Design review of a minibinder against a Microbotryum protein

A tyrosine on a beta strand marks this site on the BZ3500_MvSof-1268-A1-R1_Chr1-3g01718 protein from Microbotryum. The sequence used here may be one domain of that protein, and the binder has 92 residues. All structures and binding effects below are computed, not measured, and may be mistaken.

Target sequence: MLMGSLDCLSHGLKLPATAQLVYCSGQIHSENGPGGTVVVQGSTADKTKMIIGNLEKVLKAGGSSLTQLVKVNIYITSFDFFGEMNEIYNELIPNPKPPRTCVCVKDLPFGAQIEIECTGWTED

Starting binder: GPRRPGMIFIISPQGPLLDANGEPIEPVVLTMEPDEDPDEVLRKLRRLQREQRRKFEEAIAVRDSENLRAGLAQLERDFRRVREIIEAEKRQ

The predicted pose of the binder on its target:
Amino acid sequence: MLMGSLDCLSHGLKLPATAQLVYCSGQIHSENGPGGTVVVQGSTADKTKMIIGNLEKVLKAGGSSLTQLVKVNIYITSFDFFGEMNEIYNELIPNPKPPRTCVCVKDLPFGAQIEIECTGWTED
Amino acid sequence: GPRRPGMIFIISPQGPLLDANGEPIEPVVLTMEPDEDPDEVLRKLRRLQREQRRKFEEAIAVRDSENLRAGLAQLERDFRRVREIIEAEKRQ
């Protein structure tokens, strides 16, 4: 669901009629290390910043951006992380915020605590 | 039938993984134009999946790791998800 007035939904900056949808695979808080991919250590805030940076790179590869989000899905392994994750999310994701779902799951790849996936849009 | 938007699917490793040459494994980008036959897109998807799988298998052969194996498993799940989206478009 897009934010904004009904006028914005029809003609606004939120989703032009000619927009393409950009489906991005999910990202975790990982980086390259000497033995391959490593899960970044640190606070929930540090991890969330890493994930959103990784998402931005994937969106840009599709010609999209953090200002052109349609939907965000968040997967966490404990709700203990939610408050701090949400603070960073609200800081880094531009307004208007896209529709968002957050669910708690048993496990994530590589032992990650947080994974975020998104769908963006772009104009041709 | 109703118009559908063009779609761009970006299938990226979760975090940077390295190929057999030590270079980052790049995202796979697949485009479906509004008028494109979904069966043609599915054929492209299968080709891209085989190519990306081969890249992972070659990397594992050179430098096996839990991260590369997990990355391969995640790759297969992502391709399956994209296939499901494209197949849903056939019903429209």
């Amino acid at each position: 669901m897009l934010m904004g007035s009904l006028d914005c939904l029809s003609h606004g900056l939120k989703l032009p009629a000619t927009a393409q949808l950009v489906y991005c695979s999910g990202q975790i808080h990982s980086e390259n290390g000497p033995g391959g991919t490593v899960v970044v250590q640190g606070s929930t805030a540090d991890k969330t910043k890493m994930i959103i940076g990784n998402l931005e790179k994937v969106l840009k590869a599709g010609g999209s951006s953090l200002t052109q989000l349609v939907k965000v899905n968040i997967y966490i392994t404990s709700f203990d992380f939610f408050g701090e994750m949400n603070e960073i999310y609200n800081e880094l994701i531009p307004n208007p915020k896209p529709p968002r779902t957050c669910v708690c799951v048993k496990d994530l790849p590589f032992g990650a605590q947080i994974e975020i996936e998104c769908t963006g849009w772009t104009e041709d | 039938g109703p118009r559908r938007p063009g779609m761009i699917f970006i299938i990226s490793p979760q975090g940077p993984l390295l190929d057999a040459n030590g270079e980052p494994i790049e995202p796979v980008v697949l485009t479906m134009e509004p008028d494109e036959d979904p069966d043609e897109v599915l054929r492209k998807l299968r080709r891209l999946q085989r190519e990306q799988r081969r890249k992972f298998e070659e990397a594992i052969a050179v430098r096996d790791s839990e991260n590369l194996r997990a990355g391969l498993a995640q790759l297969e799940r992502d391709f399956r998800r994209v296939r499901e989206i494209i197949e849903a478009e056939k019903r429209q």

That tyrosine is the target's Tyr23. The binder's first strand pairs with the target backbone from Leu21 to Ser25, the following loop reaches toward the target's Asn32, and the second helix meets the target's Phe110 and Glu117. Each step swaps binder residues in the template, the best design so far, and is judged against it.

The first step combines p.Gly6Phe and p.Ile10Tyr. Gly6 hydrogen-bonds backbone to backbone with the target's Leu21, while Ile10 pairs with the target's Tyr23 and Ser25 and rests against Val22, Val58, Ala61 and Gly62. The variant shows far poorer predicted binding. No reliable pose emerges. Either aromatic ring could crowd the paired strands, but their effects cannot be separated.

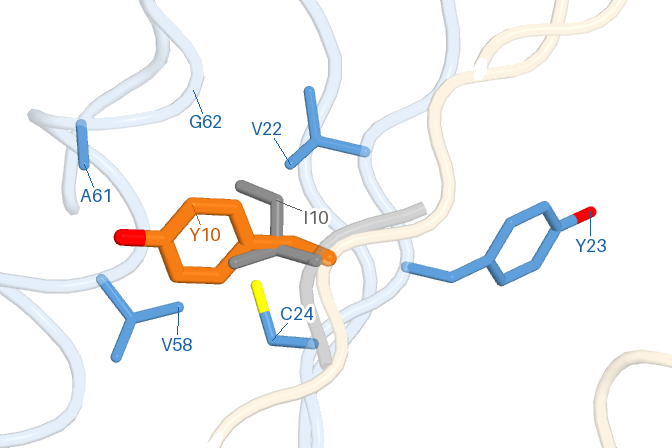
The p.Ile10Tyr swap near target Val22, Val58, Ala61 and Gly62, with the old side chain gray, the new one orange and target residues blue. Here and below, any dashes link polar atoms that lie close in one sampled model; the description keeps to bonds found in a majority of the models.

Next, p.Glu58Ala changes a first-helix residue with no lasting target contact. In terms of binding the target, it is predicted to leave the binder on par with the template. Alanine makes no stable contact either, so this charge seems dispensable. The swap is not kept.

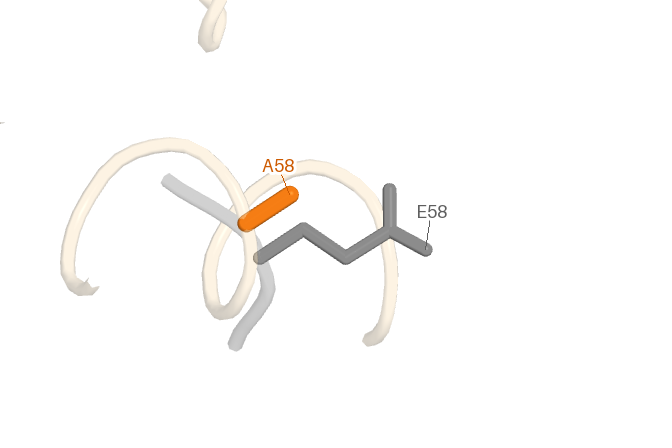
The p.Glu58Ala swap, with no target residue near enough to draw.

The third step pairs p.Gly6Asn, at the backbone bond to the target's Leu21, with p.Arg81Trp, where the second helix forms a salt bridge to the target's Glu117. Together they are expected to impair binding severely. The complex has no dependable arrangement. Tryptophan cannot replace the charge pairing and asparagine adds bulk where there was none, so either could be responsible.

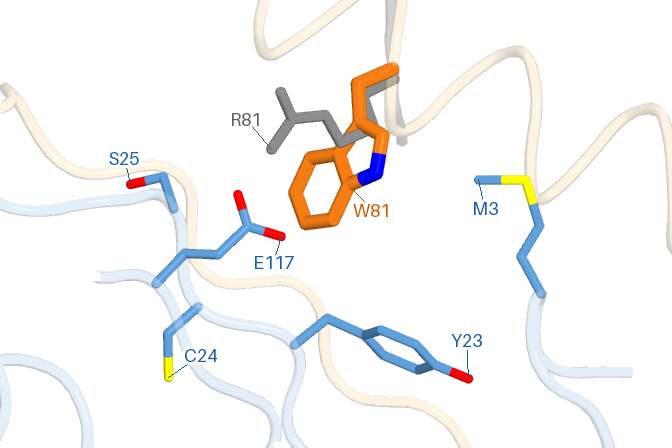
The p.Arg81Trp swap beside target Tyr23, Ser25 and Glu117.

Then come p.Ile8Phe and p.Asn67Asp. Ile8 lies against the target's Gln20 and Val22, its backbone bonded to Leu21 and Tyr23. Asn67, on the second helix, bonds to the backbone of the target's Thr37 and touches Phe110. This variant shows much poorer modelled binding. Its placement is uncertain. The ring may be too large for the strand junction, or aspartate may fail because it cannot donate a hydrogen bond as the amide can.

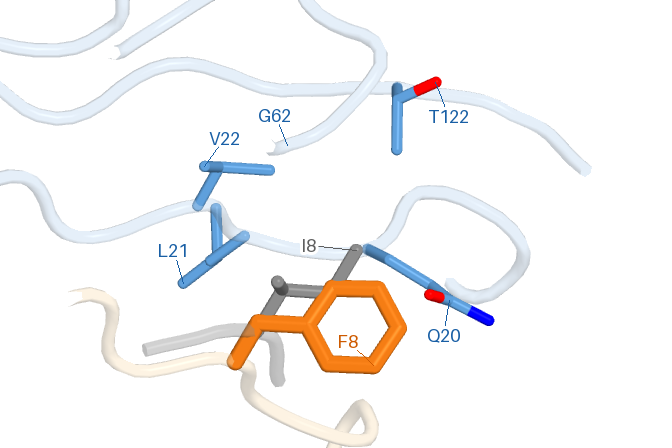
The p.Ile8Phe swap among target Gln20, Val22, Gly62 and Thr122.

In step five, p.Phe9Gln replaces a strand residue lying on the target's Tyr23, and p.Ser12His changes a loop residue whose backbone bonds to the target's Ser25. In predicted binding, the pair makes the binder far inferior to the template. No trustworthy pose is found. Lost aromatic packing and crowding at the end of the strand are both plausible causes.

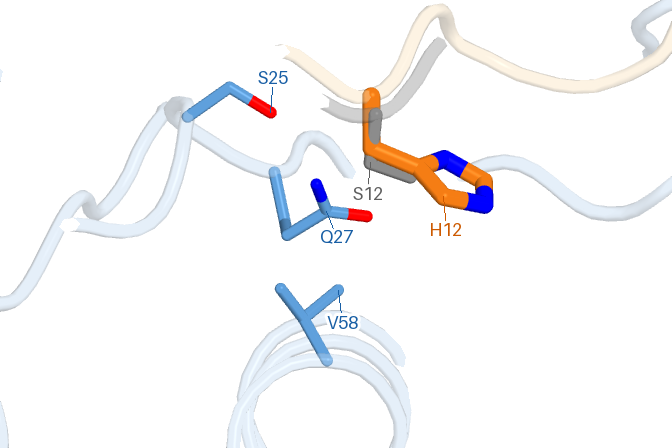
The p.Ser12His swap near target Ser25, Gln27 and Val58.

Step six joins p.Pro13Gln, at a loop position with no persistent target contact, to p.Asp78Leu, where the second helix grazes the target's Ser25. The swaps are predicted to weaken binding greatly. The binder has no convincing position on the target. Removing proline may loosen the loop, or leucine may be a poor neighbor for the serine.

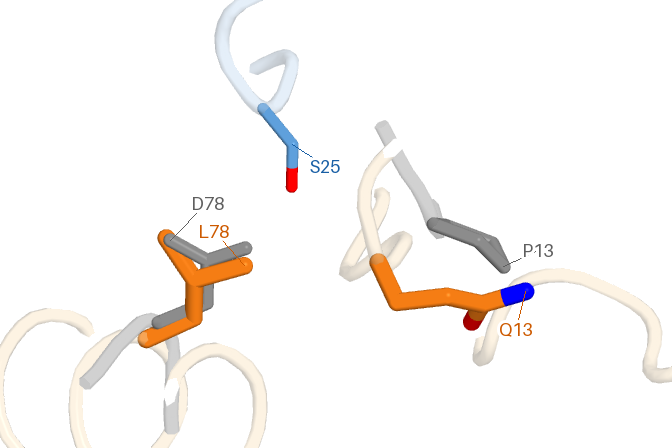
The p.Asp78Leu and p.Pro13Gln swaps, with target Ser25.

Step seven makes only p.Arg81Met, at the salt bridge to the target's Glu117. The variant shows far poorer computed binding. It yields no reliable pose. Methionine keeps a long, flexible chain but lacks the charged tip, so this result and the tryptophan variant suggest that the position needs a positive charge.

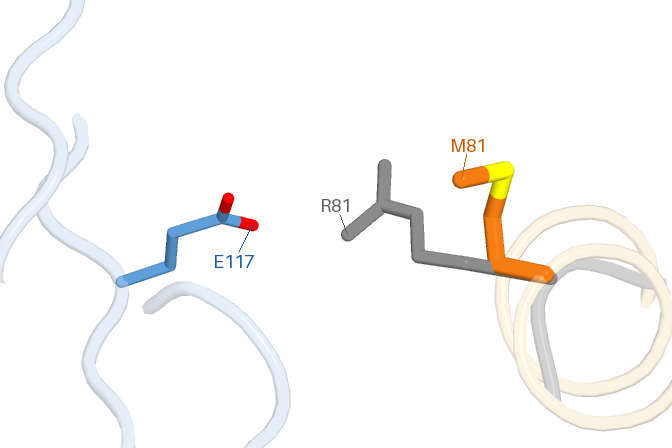
The p.Arg81Met swap opposite target Glu117.

The eighth step combines p.Leu18Ser, at a loop residue without regular target contact, and p.Asp78His, beside the target's Ser25. For binding, the result is expected to be inferior to the template. Ser18 stays clear of the target and His78 settles against Ser25. The binder's Gln14 and Gln74 gain the target's Phe110 and Pro109, respectively, but its Ile10 loses Val22. The fit seems to shift at the strand's expense, though neither swap can be singled out.

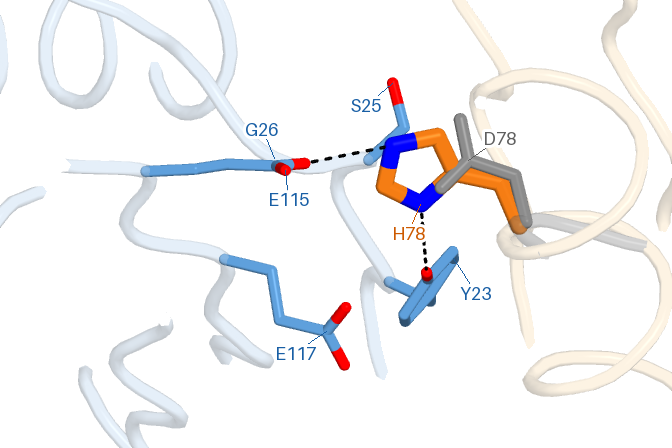
The p.Asp78His swap near target Ser25, Gly26, Glu115 and Glu117, with the old binder laid onto the new pose.

Step nine makes p.Pro16Leu, where the binder's loop leans on the target's Asn32, and p.Asn67Tyr, where the amide meets the target's Thr37 and Phe110. These swaps are predicted to impair binding. The pose becomes uncertain. Both put larger, more hydrophobic side chains beside a polar stretch of target, which may explain the loss.

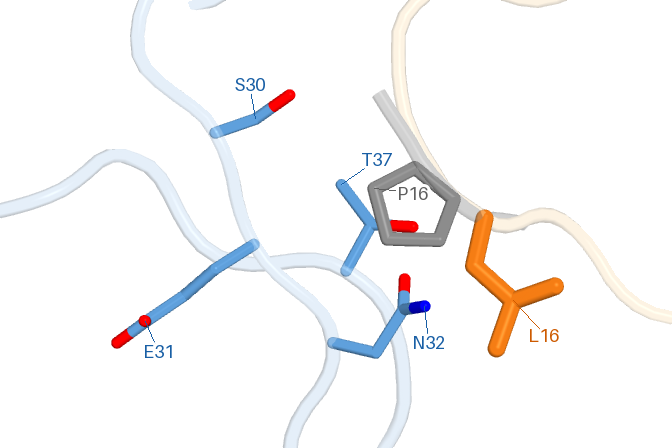
The p.Pro16Leu swap near target Ser30, Glu31, Asn32 and Thr37.

Step ten tries p.Pro16Asn, again beside the target's Asn32, with p.Leu75Val, at a second-helix position that has no sustained target contact. The variant shows better predicted binding and becomes the template. Asn16 keeps the Asn32 contact and adds a backbone hydrogen bond to the target's Thr37. The binder's Gln14 now touches the target's Gln27 and Phe110 and bonds to the Ile28 backbone. Replacing proline supplies a backbone NH and may let the loop settle closer. Val75 remains off the interface, but an indirect contribution cannot be excluded.

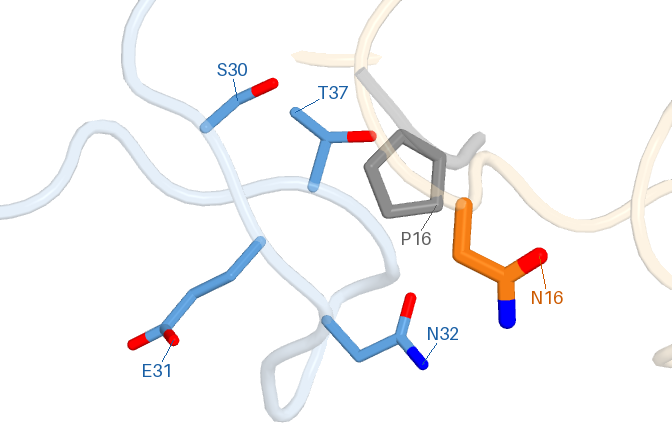
The p.Pro16Asn swap near target Ser30, Glu31, Asn32 and Thr37.

Next, p.Gly6Ala adds a methyl group where the binder's backbone bonds to the target's Leu21. As modelled, it makes the binder far inferior to the template at binding. The bond survives and Ala6 even touches the target's Gln20, so the contacts do not explain the drop. Since phenylalanine and asparagine also appear in much poorer variants, the strand entrance may need a backbone shape that glycine adopts most easily.

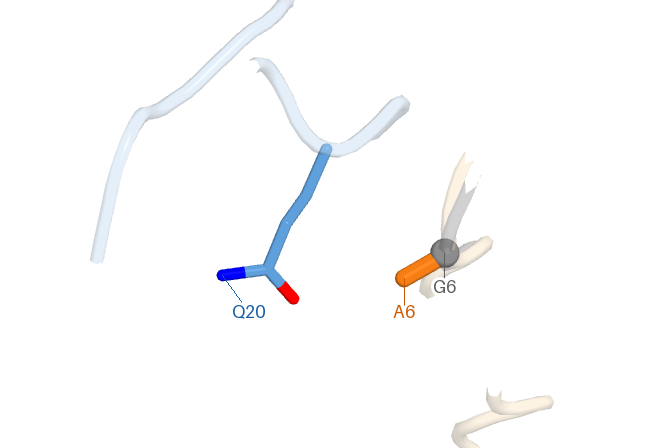
The p.Gly6Ala swap next to target Gln20.

Step twelve pairs p.Phe9Val, on the target's Tyr23, with p.Gly15Ser, where the loop backbone bonds to the target's Ser30. The combination is expected to impair binding sharply. Val9 still touches Tyr23, and Ser15 bonds to the target's Asn32 and Thr37 in place of Ser30. The binder's Arg77 reaches the target's Pro109 and its Arg81 pairs with Glu115, but its Pro5, Ile10 and Gln14 lose the target's Leu21, Val22 and Gln27, respectively. The new contacts apparently cannot offset a loosened strand, whichever swap causes it.

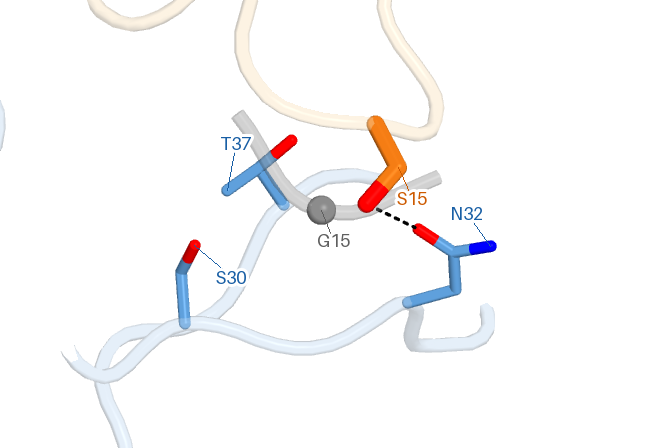
The p.Gly15Ser swap among target Ser30, Asn32 and Thr37.

Step thirteen makes p.Asp78Leu alone, in a template where Asp78 rests against the target's Ser25. This variant shows much poorer modelled binding. No dependable pose remains, so leucine is damaging even without the Pro13 swap. Taken with the histidine variant, this suggests a preference for a compact polar side chain here.

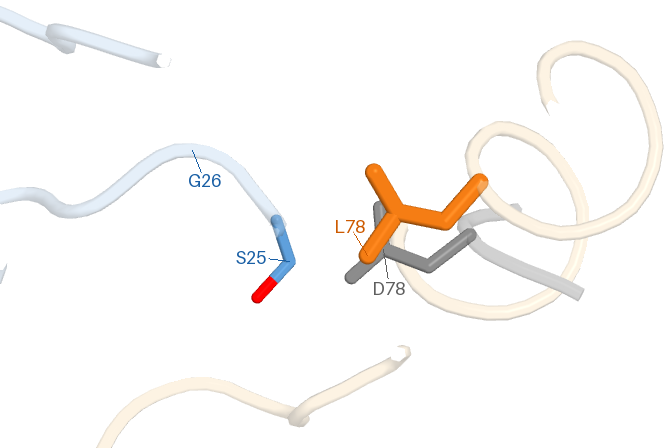
The p.Asp78Leu swap beside target Ser25 and Gly26.

Then p.Leu18Glu changes a loop residue that just brushes the target's Gly36. In terms of computed binding, it leaves the binder inferior to the template. Glu18 holds no target contact, and the binder's Gln14 loses the target's Gln27. Serine here also belongs to a poorer variant, so leucine's hydrophobic bulk may help position the loop.

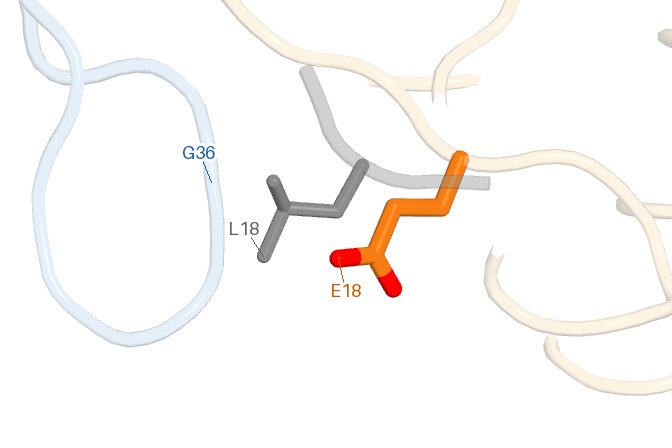
The p.Leu18Glu swap near target Gly36.

Step fifteen combines p.Pro5Leu, where the binder touches the target's Leu21 just before the strand, with p.Lys44Arg, at a first-helix position without steady target contact. The pair is predicted to improve binding, and both swaps enter the template. Leu5 keeps the Leu21 contact, Arg44 stays off the target, and the binder's Arg81 now lies against the target's Tyr23. Leucine may cover the hydrophobic surface more fully than proline, though its effect is not isolated.

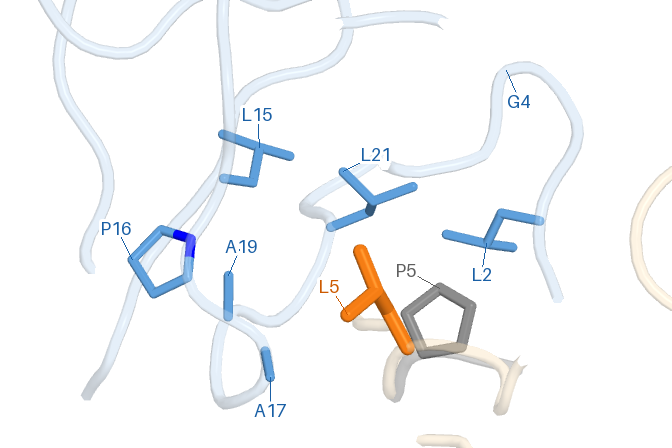
The p.Pro5Leu swap among target Leu2, Leu15, Pro16, Ala19 and Leu21.

Step sixteen makes p.Ala73Ile, at a second-helix position with no lasting target contact. The variant shows far better predicted binding and becomes the template. Ile73 only skims the target's Pro109, but the binder's Asn16 gains bonds to the backbone of the target's Gly33 and Thr37 and touches Gly36. The binder's Ile10 loses the target's Ala61, and its Arg81 loses Tyr23. So light a direct contact hardly explains the gain, and the larger side chain may instead help seat the helix and loop.

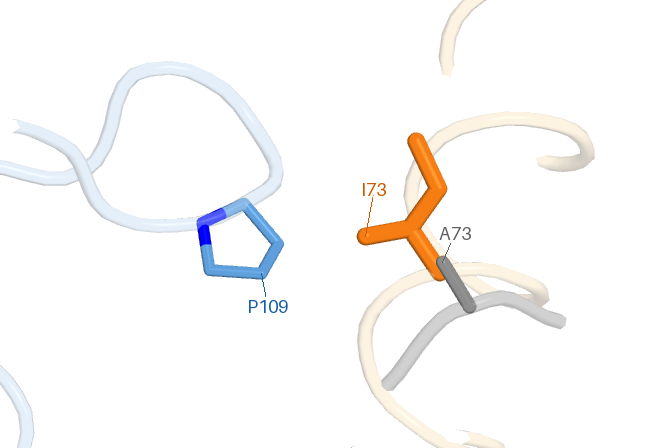
The p.Ala73Ile swap beside target Pro109.

The best design overall carries p.Pro5Leu, p.Pro16Asn, p.Lys44Arg, p.Ala73Ile and p.Leu75Val. It is predicted to bind far better than the starting binder, with a confidently modelled interface.

Final binder: GPRRLGMIFIISPQGNLLDANGEPIEPVVLTMEPDEDPDEVLRRLRRLQREQRRKFEEAIAVRDSENLRAGLIQVERDFRRVREIIEAEKRQ

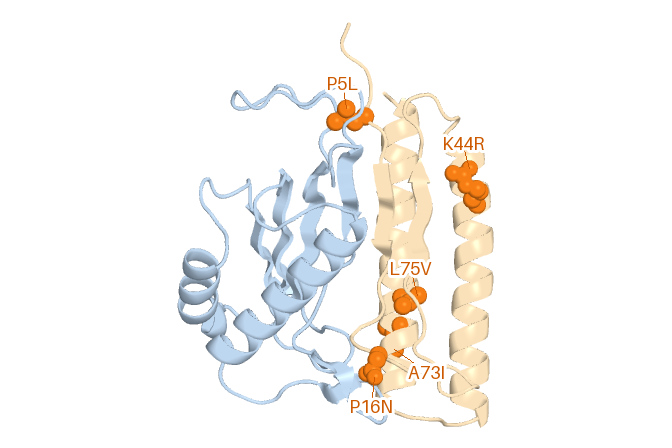
The whole final complex, with the target pale blue, the binder pale orange and side chains that differ from the start as orange spheres.

For this target, the predictions favor a binder strand paired with the target backbone from Leu21 to Ser25, entered through Leu5 and Gly6. The binder's Ile8, Phe9 and Ile10 supply hydrophobic packing, with Phe9 joining Val82 and Ile85 around the target's Tyr23. The three strand residues are changed only in paired swaps, so their individual requirements are less certain.

The favored binder loop uses amides at Gln14 and Asn16 to bond to the target backbone, and keeps Leu18 against the target's Gly35 and Gly36. On the second helix, the binder's Asn67 and Ala70 meet the target's Phe110, isoleucine is preferred to alanine at position 73, and Asp78 sits against the target's Ser25. The binder's Arg77 and Arg81 provide positive charge for the target's Glu115, with Arg81 also reaching Glu117.

The clearest things to avoid in the binder, by these predictions, are even a small side chain at position 6, an acid at 18, leucine at 78 and loss of the positive charge at 81.